Researcher: The target is a rubrerythrin diiron-binding domain-containing protein from Bacillota.

Target sequence: MNENEIELTTYDRLLRAWENSMELVRDYEMYSKRIEDEKIKQVFKDFAEDEGMHASKLRNILLDYKKQ

Starting binder: GLKEKLAELYAKALAKNEEYKAENDHDKQSKIFIEIAKIQSDGASAVEEFVAENGPELKAYADADLQEFFDALVEEKRKDV

In silico complex, binder last:
């Protein structure tokens, strides 16, 4: 395995994590709208906010990685 | 119809994504991203309404349109990274 494959593997993990975070934010938001139990609804709203922070941080890491 | 509704929502999501790309504060970035997710959730609601009005046999086609709507936004965001 060469150096380019090692770099692409790291980038691929960052990209996949970011895409997964985006899907989770979307799903948590969708679930919270459809849940009537207020305690569980709030858990999913909180999770959407947490995952939104993850997605934004991962994007910034990807932008910095691209500059290098 | 459904395609037109999803196209309207996609345009809103793109406009919000421009705000997201211009924002540098991490907390504000996350809040804008949540607004985009709410627009995507509105797309899911539009599909639910379409199926309720037109019958369950159209669900597979409506779900495919929804998935294309989701995928298009992810692909647009990938262009920046």
């Amino acid at each position: 395995m060469n150096e380019n494959e090692i770099e692409l593997t790291t980038y691929d993990r960052l990209l996949r994590a970011w895409e997964n975070s985006m899907e989770l934010v979307r799903d948590y938001e969708m679930y919270s709208k459809r849940i009537e139990d207020e305690k569980i609804k709030q858990v999913f709203k909180d999770f959407a906010e947490d995952e939104g922070m993850h997605a934004s941080k991962l994007r910034n890491i990807l932008l910095d990685y691209k500059k290098q | 119809g459904l395609k037109e509704k999803l196209a309207e929502l996609y345009a809103k999501a793109l406009a919000k994504n421009e705000e997201y790309k211009a924002e540098n504060d991490h907390d504000k970035q996350s809040k804008i991203f949540i607004e985009i997710a709410k627009i995507q959730s509105d797309g899911a609601s539009a599909v639910e309404e379409f199926v309720a009005e037109n019958g369950p046999e159209l669900k597979a086609y409506a779900d495919a349109d929804l998935q294309e709507f989701f995928d298009a936004l992810v692909e647009e965001k990938r262009k920046d990274v």

Modeller: All structures and binding changes here are computed, not measured.

Researcher: The binder's His26 rests against the target's Met53 and Lys57. Judge His26→Leu: does predicted binding drop?

Modeller: No, it climbs sharply, and this mutant becomes the parent. Leucine keeps both contacts and adds target Ser56. A nonpolar side chain probably suits the methionine and the lysine's hydrocarbon stem.

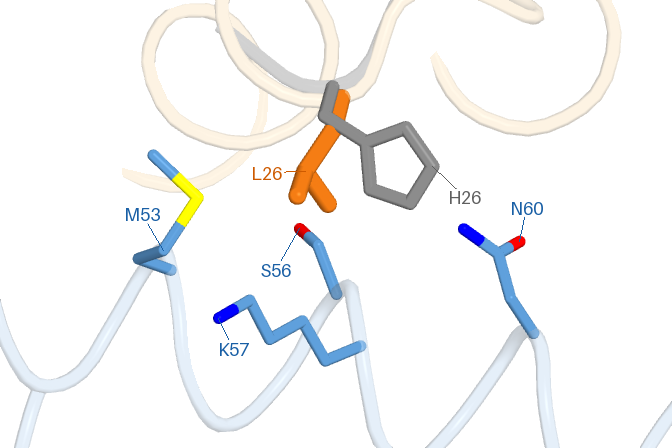
His26→Leu, with the old side chain gray, the new one orange, and target Met53, Ser56 and Lys57 blue. In every panel, a dashed line is a polar contact in that particular model; the text goes by what most predictions agree on, which may be fewer bonds.

Researcher: Binder Gln40 lies against target Arg26. Is modelled complex formation favoured or disfavoured by Gln40→Phe?

Modeller: Disfavoured, so the parent stays. The ring touches target Arg26 and Met30, but binder Ala37, Ser41 and Ser45 each lose a contact, suggesting that its bulk unsettles the helix's fit.

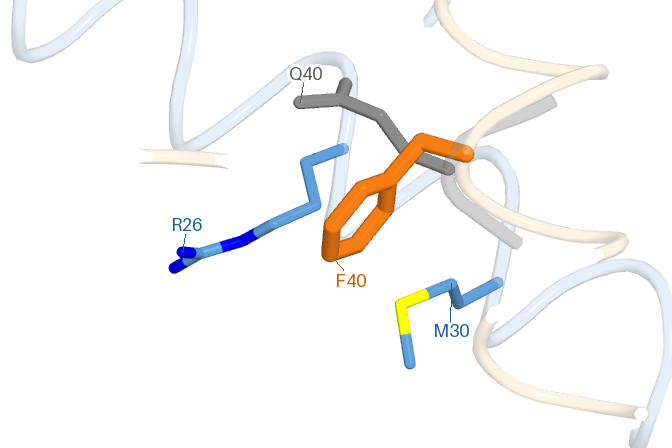
Gln40→Phe beside target Arg26 and Met30.

Researcher: Binder Ile34 touches target Ala48, Asp42 forms a salt bridge with target Lys33, and Val81 meets target Tyr11, Trp18 and Leu62. Would Ile34→Lys/Asp42→Gln/Val81→Ile make a poorer binder?

Modeller: Yes, a much poorer one is predicted, and the parent stands. Lys34 shifts to target Glu49 and the salt bridge disappears. Ile81 adds target Leu63 but loses the backbone hydrogen bond to Tyr11. Any of these could contribute.

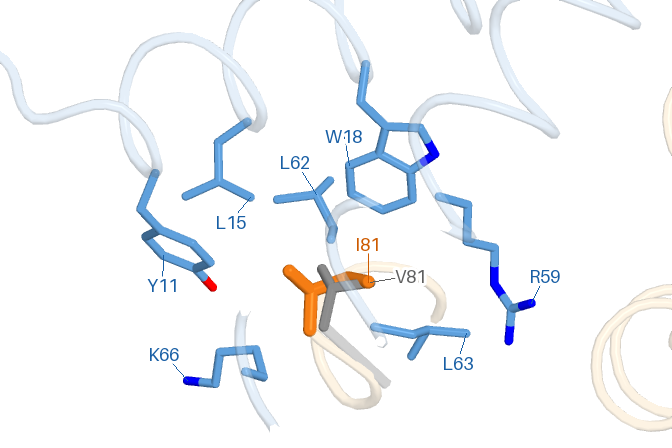
Val81→Ile among target Tyr11, Trp18, Leu62 and Leu63.

Researcher: Binder Tyr20 hydrogen-bonds to target Ser56 and leans on Arg59, while binder Gln29 hydrogen-bonds to target Asn60. Does Tyr20→His/Gln29→Ile enhance predicted affinity over the parent?

Modeller: No, it is greatly diminished, and neither substitution is kept. The binder cannot be placed reliably, so there are no new contacts to interpret.

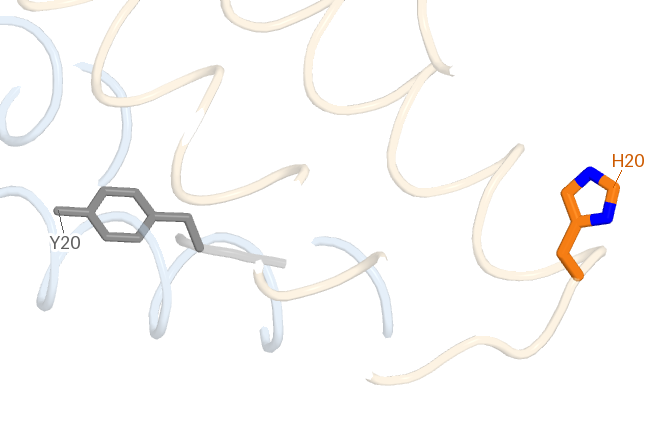
Tyr20→His, with the parent laid onto the mutant's pose.

Researcher: Binder Gln29 bonds to target Asn60, Ala37 touches target Val25 and Glu29, and Lys38 touches that same glutamate. Does computed binding drop with Gln29→Leu/Ala37→Tyr/Lys38→His?

Modeller: Yes, steeply, so the parent remains. No dependable bound arrangement emerges. Tyrosine may be too large for the alanine's space, but that substitution is not isolated.

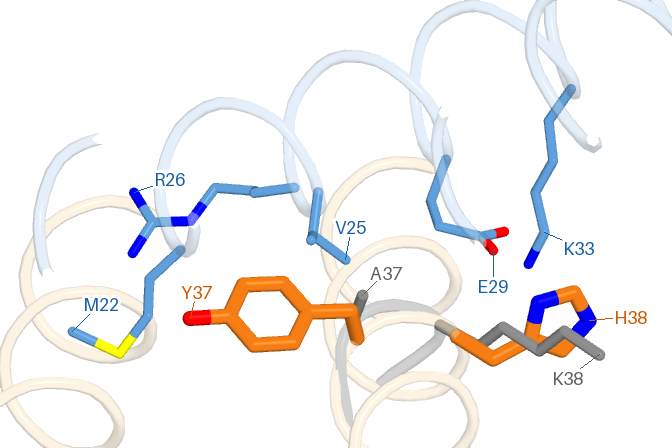
Ala37→Tyr/Lys38→His near target Val25, Glu29 and Lys33.

Researcher: Phe70, on the binder's third helix, covers target Arg26 and Met30. Does Phe70→Gln favour or disfavour the predicted complex?

Modeller: It disfavours it, and phenylalanine stays. Glutamine only grazes those residues, and binder Ser45 loses its hydrogen bond to target Arg34. The broad ring likely supplies packing that a slim polar chain cannot.

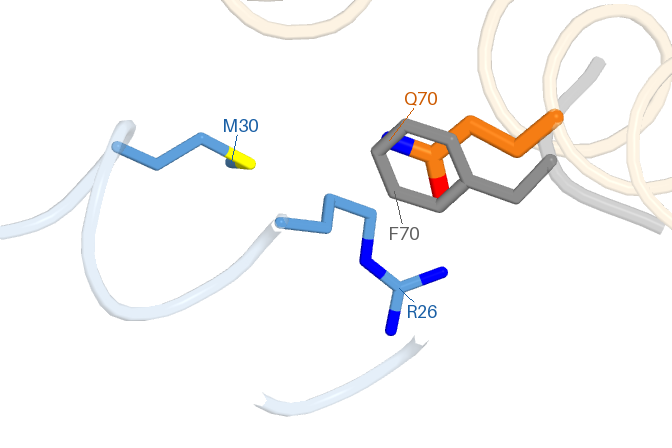
Phe70→Gln opposite target Arg26 and Met30.

Researcher: Binder Ser30 touches target Met53 and hydrogen-bonds to its backbone. Suppose Ser30→Val were present. Would the binder be poorer?

Modeller: No, it is predicted to be better, and becomes the parent. Valine nestles against target Glu49, Gly52 and Met53, and binder Ile34 also reaches Glu49. Filling the hollow over the glycine plausibly outweighs the lost bond.

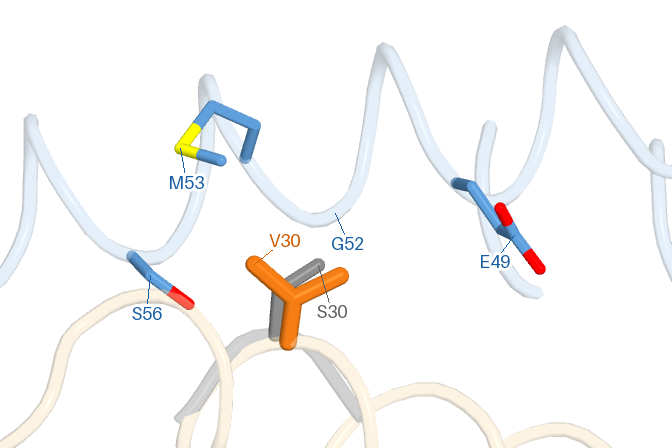
Ser30→Val with target Glu49, Gly52 and Met53.

Researcher: Binder Gln29 bonds to target Asn60, Ala44 skims target Met30 and Arg34, and Arg78 pairs with target Glu19. Does Gln29→Phe/Ala44→Glu/Arg78→Ala show enhanced modelled affinity?

Modeller: No, it is much diminished, and the parent holds. Phe29 meets target Ser56, Glu44 forms a salt bridge with target Arg34, and Ala78 touches target Trp18. Losing the Glu19 salt bridge and binder Tyr20's bond to Ser56 may outweigh those gains.

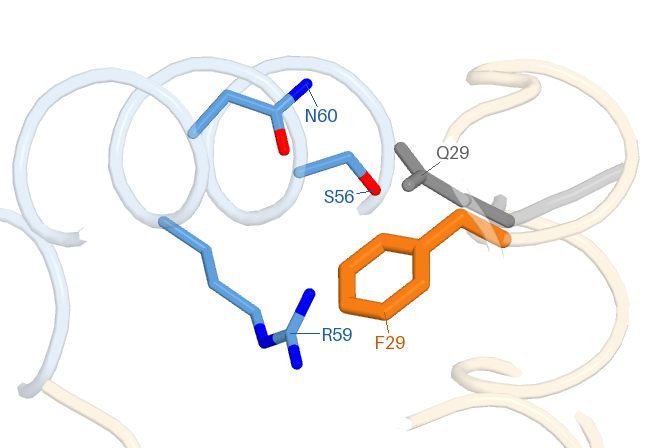
Gln29→Phe near target Ser56, Arg59 and Asn60.

Researcher: Binder Ser41 sits against target Met30 and Lys33 and hydrogen-bonds to Arg34. Judge Ser41→Trp: is binding expected to drop?

Modeller: Yes, by a wide margin, so serine stays. Tryptophan contacts target Arg26 and Met30, bonding to the arginine's backbone, while binder Phe70 loses Met30. The large ring seems to compete with a neighbour while giving up the Arg34 bond.

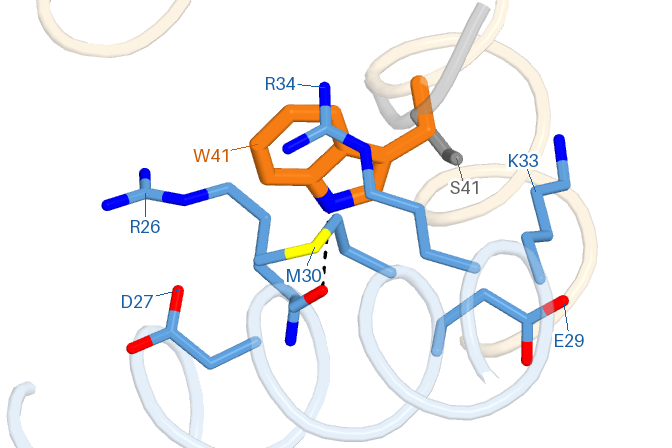
Ser41→Trp amid target Arg26, Met30, Lys33 and Arg34.

Researcher: The binder's terminal Val81 touches target Trp18 and Leu62, and its backbone bonds to Tyr11. Is complex formation favoured or disfavoured by Val81→Tyr?

Modeller: Disfavoured in the prediction, leaving the parent unchanged. Tyrosine keeps those contacts, adds target Leu63 and hydrogen-bonds to Arg59, so the contacts do not explain the decline.

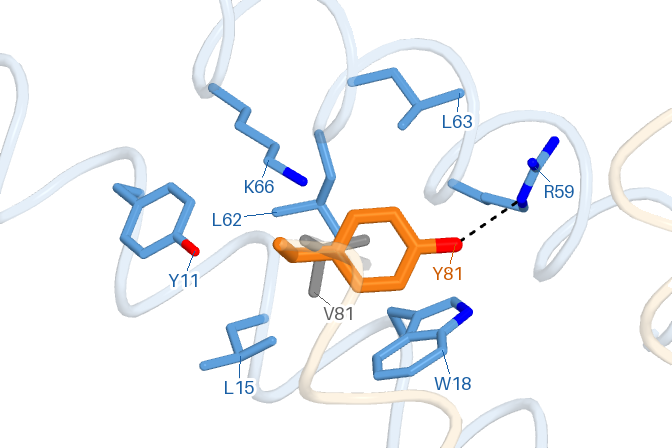
Val81→Tyr among target Trp18, Arg59, Leu62 and Leu63.

Researcher: Binder Phe33 contacts target Met22, Val25 and Ala55, Val74 brushes target Met22, and Val81 lies by target Trp18 and Leu62. Would Phe33→Leu/Val74→Leu/Val81→Leu give a poorer binder?

Modeller: No, a better one is predicted, and all three carry forward. Leu33 meets target Met22 and Gly52, Leu74 reaches target Trp18 and Met22, and Leu81 adds target Leu63. Binder Arg78 gains target Leu15 and Trp18, though Gln29 loses its hydrogen bond. Fuller packing around Trp18 may be responsible, but no single substitution can take the credit.

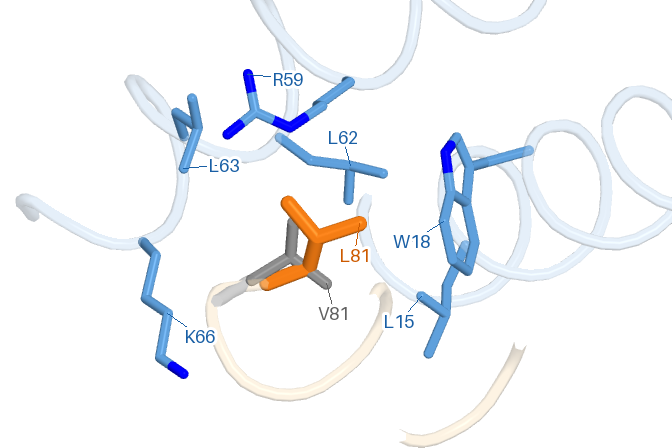
Val81→Leu beside target Trp18, Leu62 and Leu63.

Researcher: Binder Lys38 rests on target Glu29. Does Lys38→Ser enhance computed affinity over the parent?

Modeller: No, it is comparable, and lysine is retained. Serine hydrogen-bonds to target Lys33 instead, apparently an even trade.

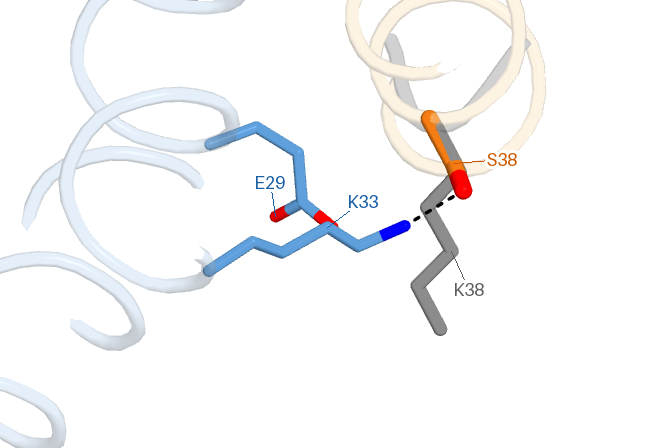
Lys38→Ser with target Glu29 and Lys33.

Researcher: Binder Ile34 lies across target Ala48 and Glu49. Does predicted binding drop with Ile34→Tyr?

Modeller: Yes, it drops, and isoleucine stays. Tyrosine keeps Ala48 and hydrogen-bonds to target Glu29, but leaves Glu49. A compact aliphatic group probably fits this patch better.

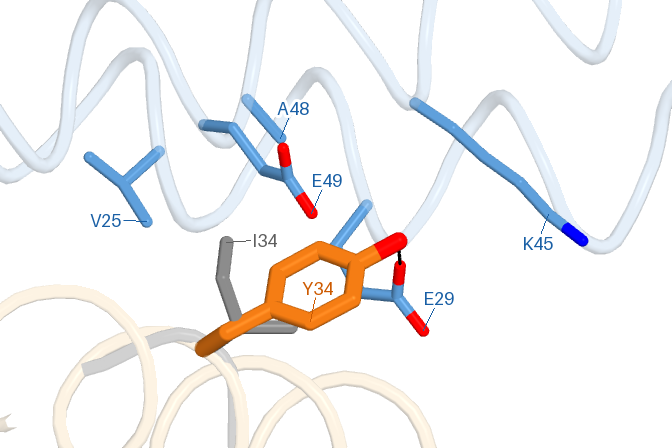
Ile34→Tyr near target Glu29, Ala48 and Glu49.

Researcher: Binder Gln29 now only grazes target Ser56 and Asn60, while Lys77 lies along target Trp18 and Met22. Is the modelled complex favoured or disfavoured by Gln29→Met/Lys77→Met?

Modeller: Favoured, making this the parent. Met29 settles against target Ser56, Met77 keeps the lysine's partners, and binder Leu81 gains target Arg59. Methionine may offer reach without the cost of burying a polar group, though the two effects cannot be separated.

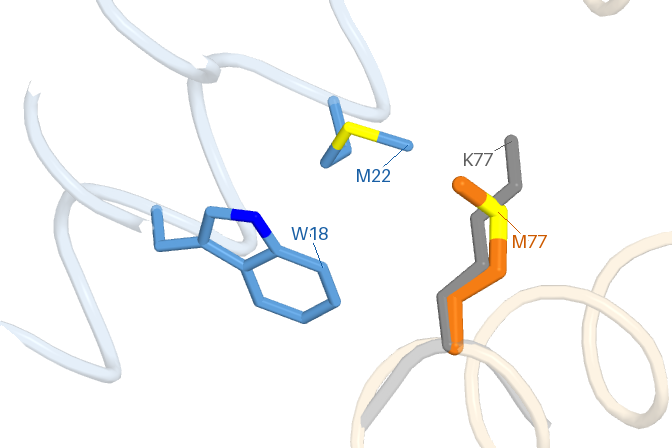
Lys77→Met against target Trp18 and Met22.

Researcher: Binder Tyr20 still bonds to target Ser56 and touches Arg59. Suppose Tyr20→Val were present. Would the binder be poorer?

Modeller: Yes, far poorer by prediction, so tyrosine stays. The mutant has no trustworthy placement on the target. Valine lacks both the reach and the hydroxyl, which suggests that tyrosine anchors the first helix.

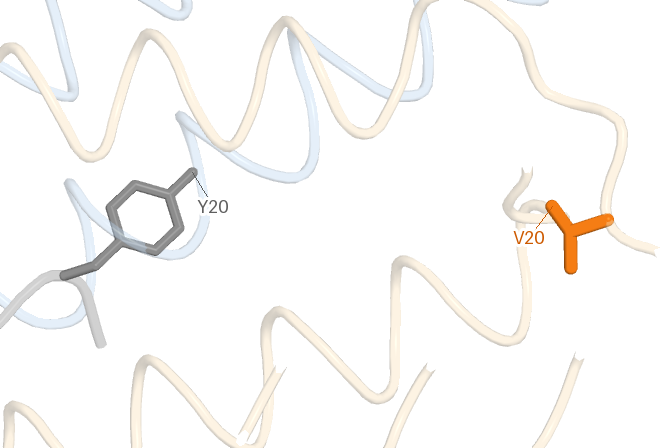
Tyr20→Val, with the parent overlaid on the mutant's pose.

Researcher: Binder Lys38 still touches target Glu29. Does Lys38→His alone enhance predicted affinity?

Modeller: No, it is comparable, and the parent stands. Histidine hydrogen-bonds to target Glu29 and touches Lys33. The position seems tolerant, so the earlier loss with Gln29→Leu/Ala37→Tyr/Lys38→His more likely involves the other substitutions.

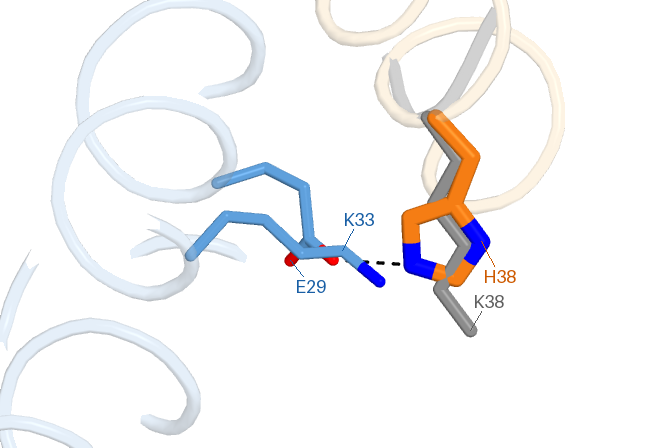
Lys38→His beside target Glu29 and Lys33.

Researcher: Which design ranks highest overall?

Modeller: The one carrying His26→Leu/Gln29→Met/Ser30→Val/Phe33→Leu/Val74→Leu/Lys77→Met/Val81→Leu. It has a confidently modelled interface and is predicted to bind far better than the start.

Its sequence: GLKEKLAELYAKALAKNEEYKAENDLDKMVKILIEIAKIQSDGASAVEEFVAENGPELKAYADADLQEFFDALLEEMRKDL

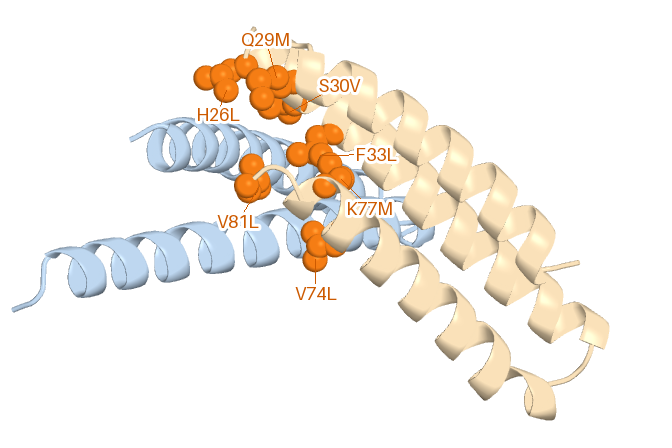
The whole final complex, with the target pale blue, the binder pale orange, and side chains that differ from the start as orange spheres.

Researcher: What does this target want from a binder?

Modeller: The predictions favour moderately sized nonpolar side chains along the binder's second helix, facing the target from Ala48 to Lys57. Leu26, Val30 and Ile34 each have support from single substitutions, while Met29 and Leu33 succeed in combinations. Combinations also support binder Leu74, Met77 and Leu81 around target Trp18.

Aromatic rings are preferred at binder Tyr20 and Phe70. The best design also keeps a small polar Ser41 and salt bridges from binder Asp42, Glu48 and Arg78 to target Lys33, Arg34 and Glu19 respectively, although no bridge is tested alone. Binder position 38 accepts lysine, serine or histidine.

The predictions argue against shrinking Tyr20, making position 70 polar, or putting large rings at binder positions 34, 40, 41 and 81, even where those rings make new contacts.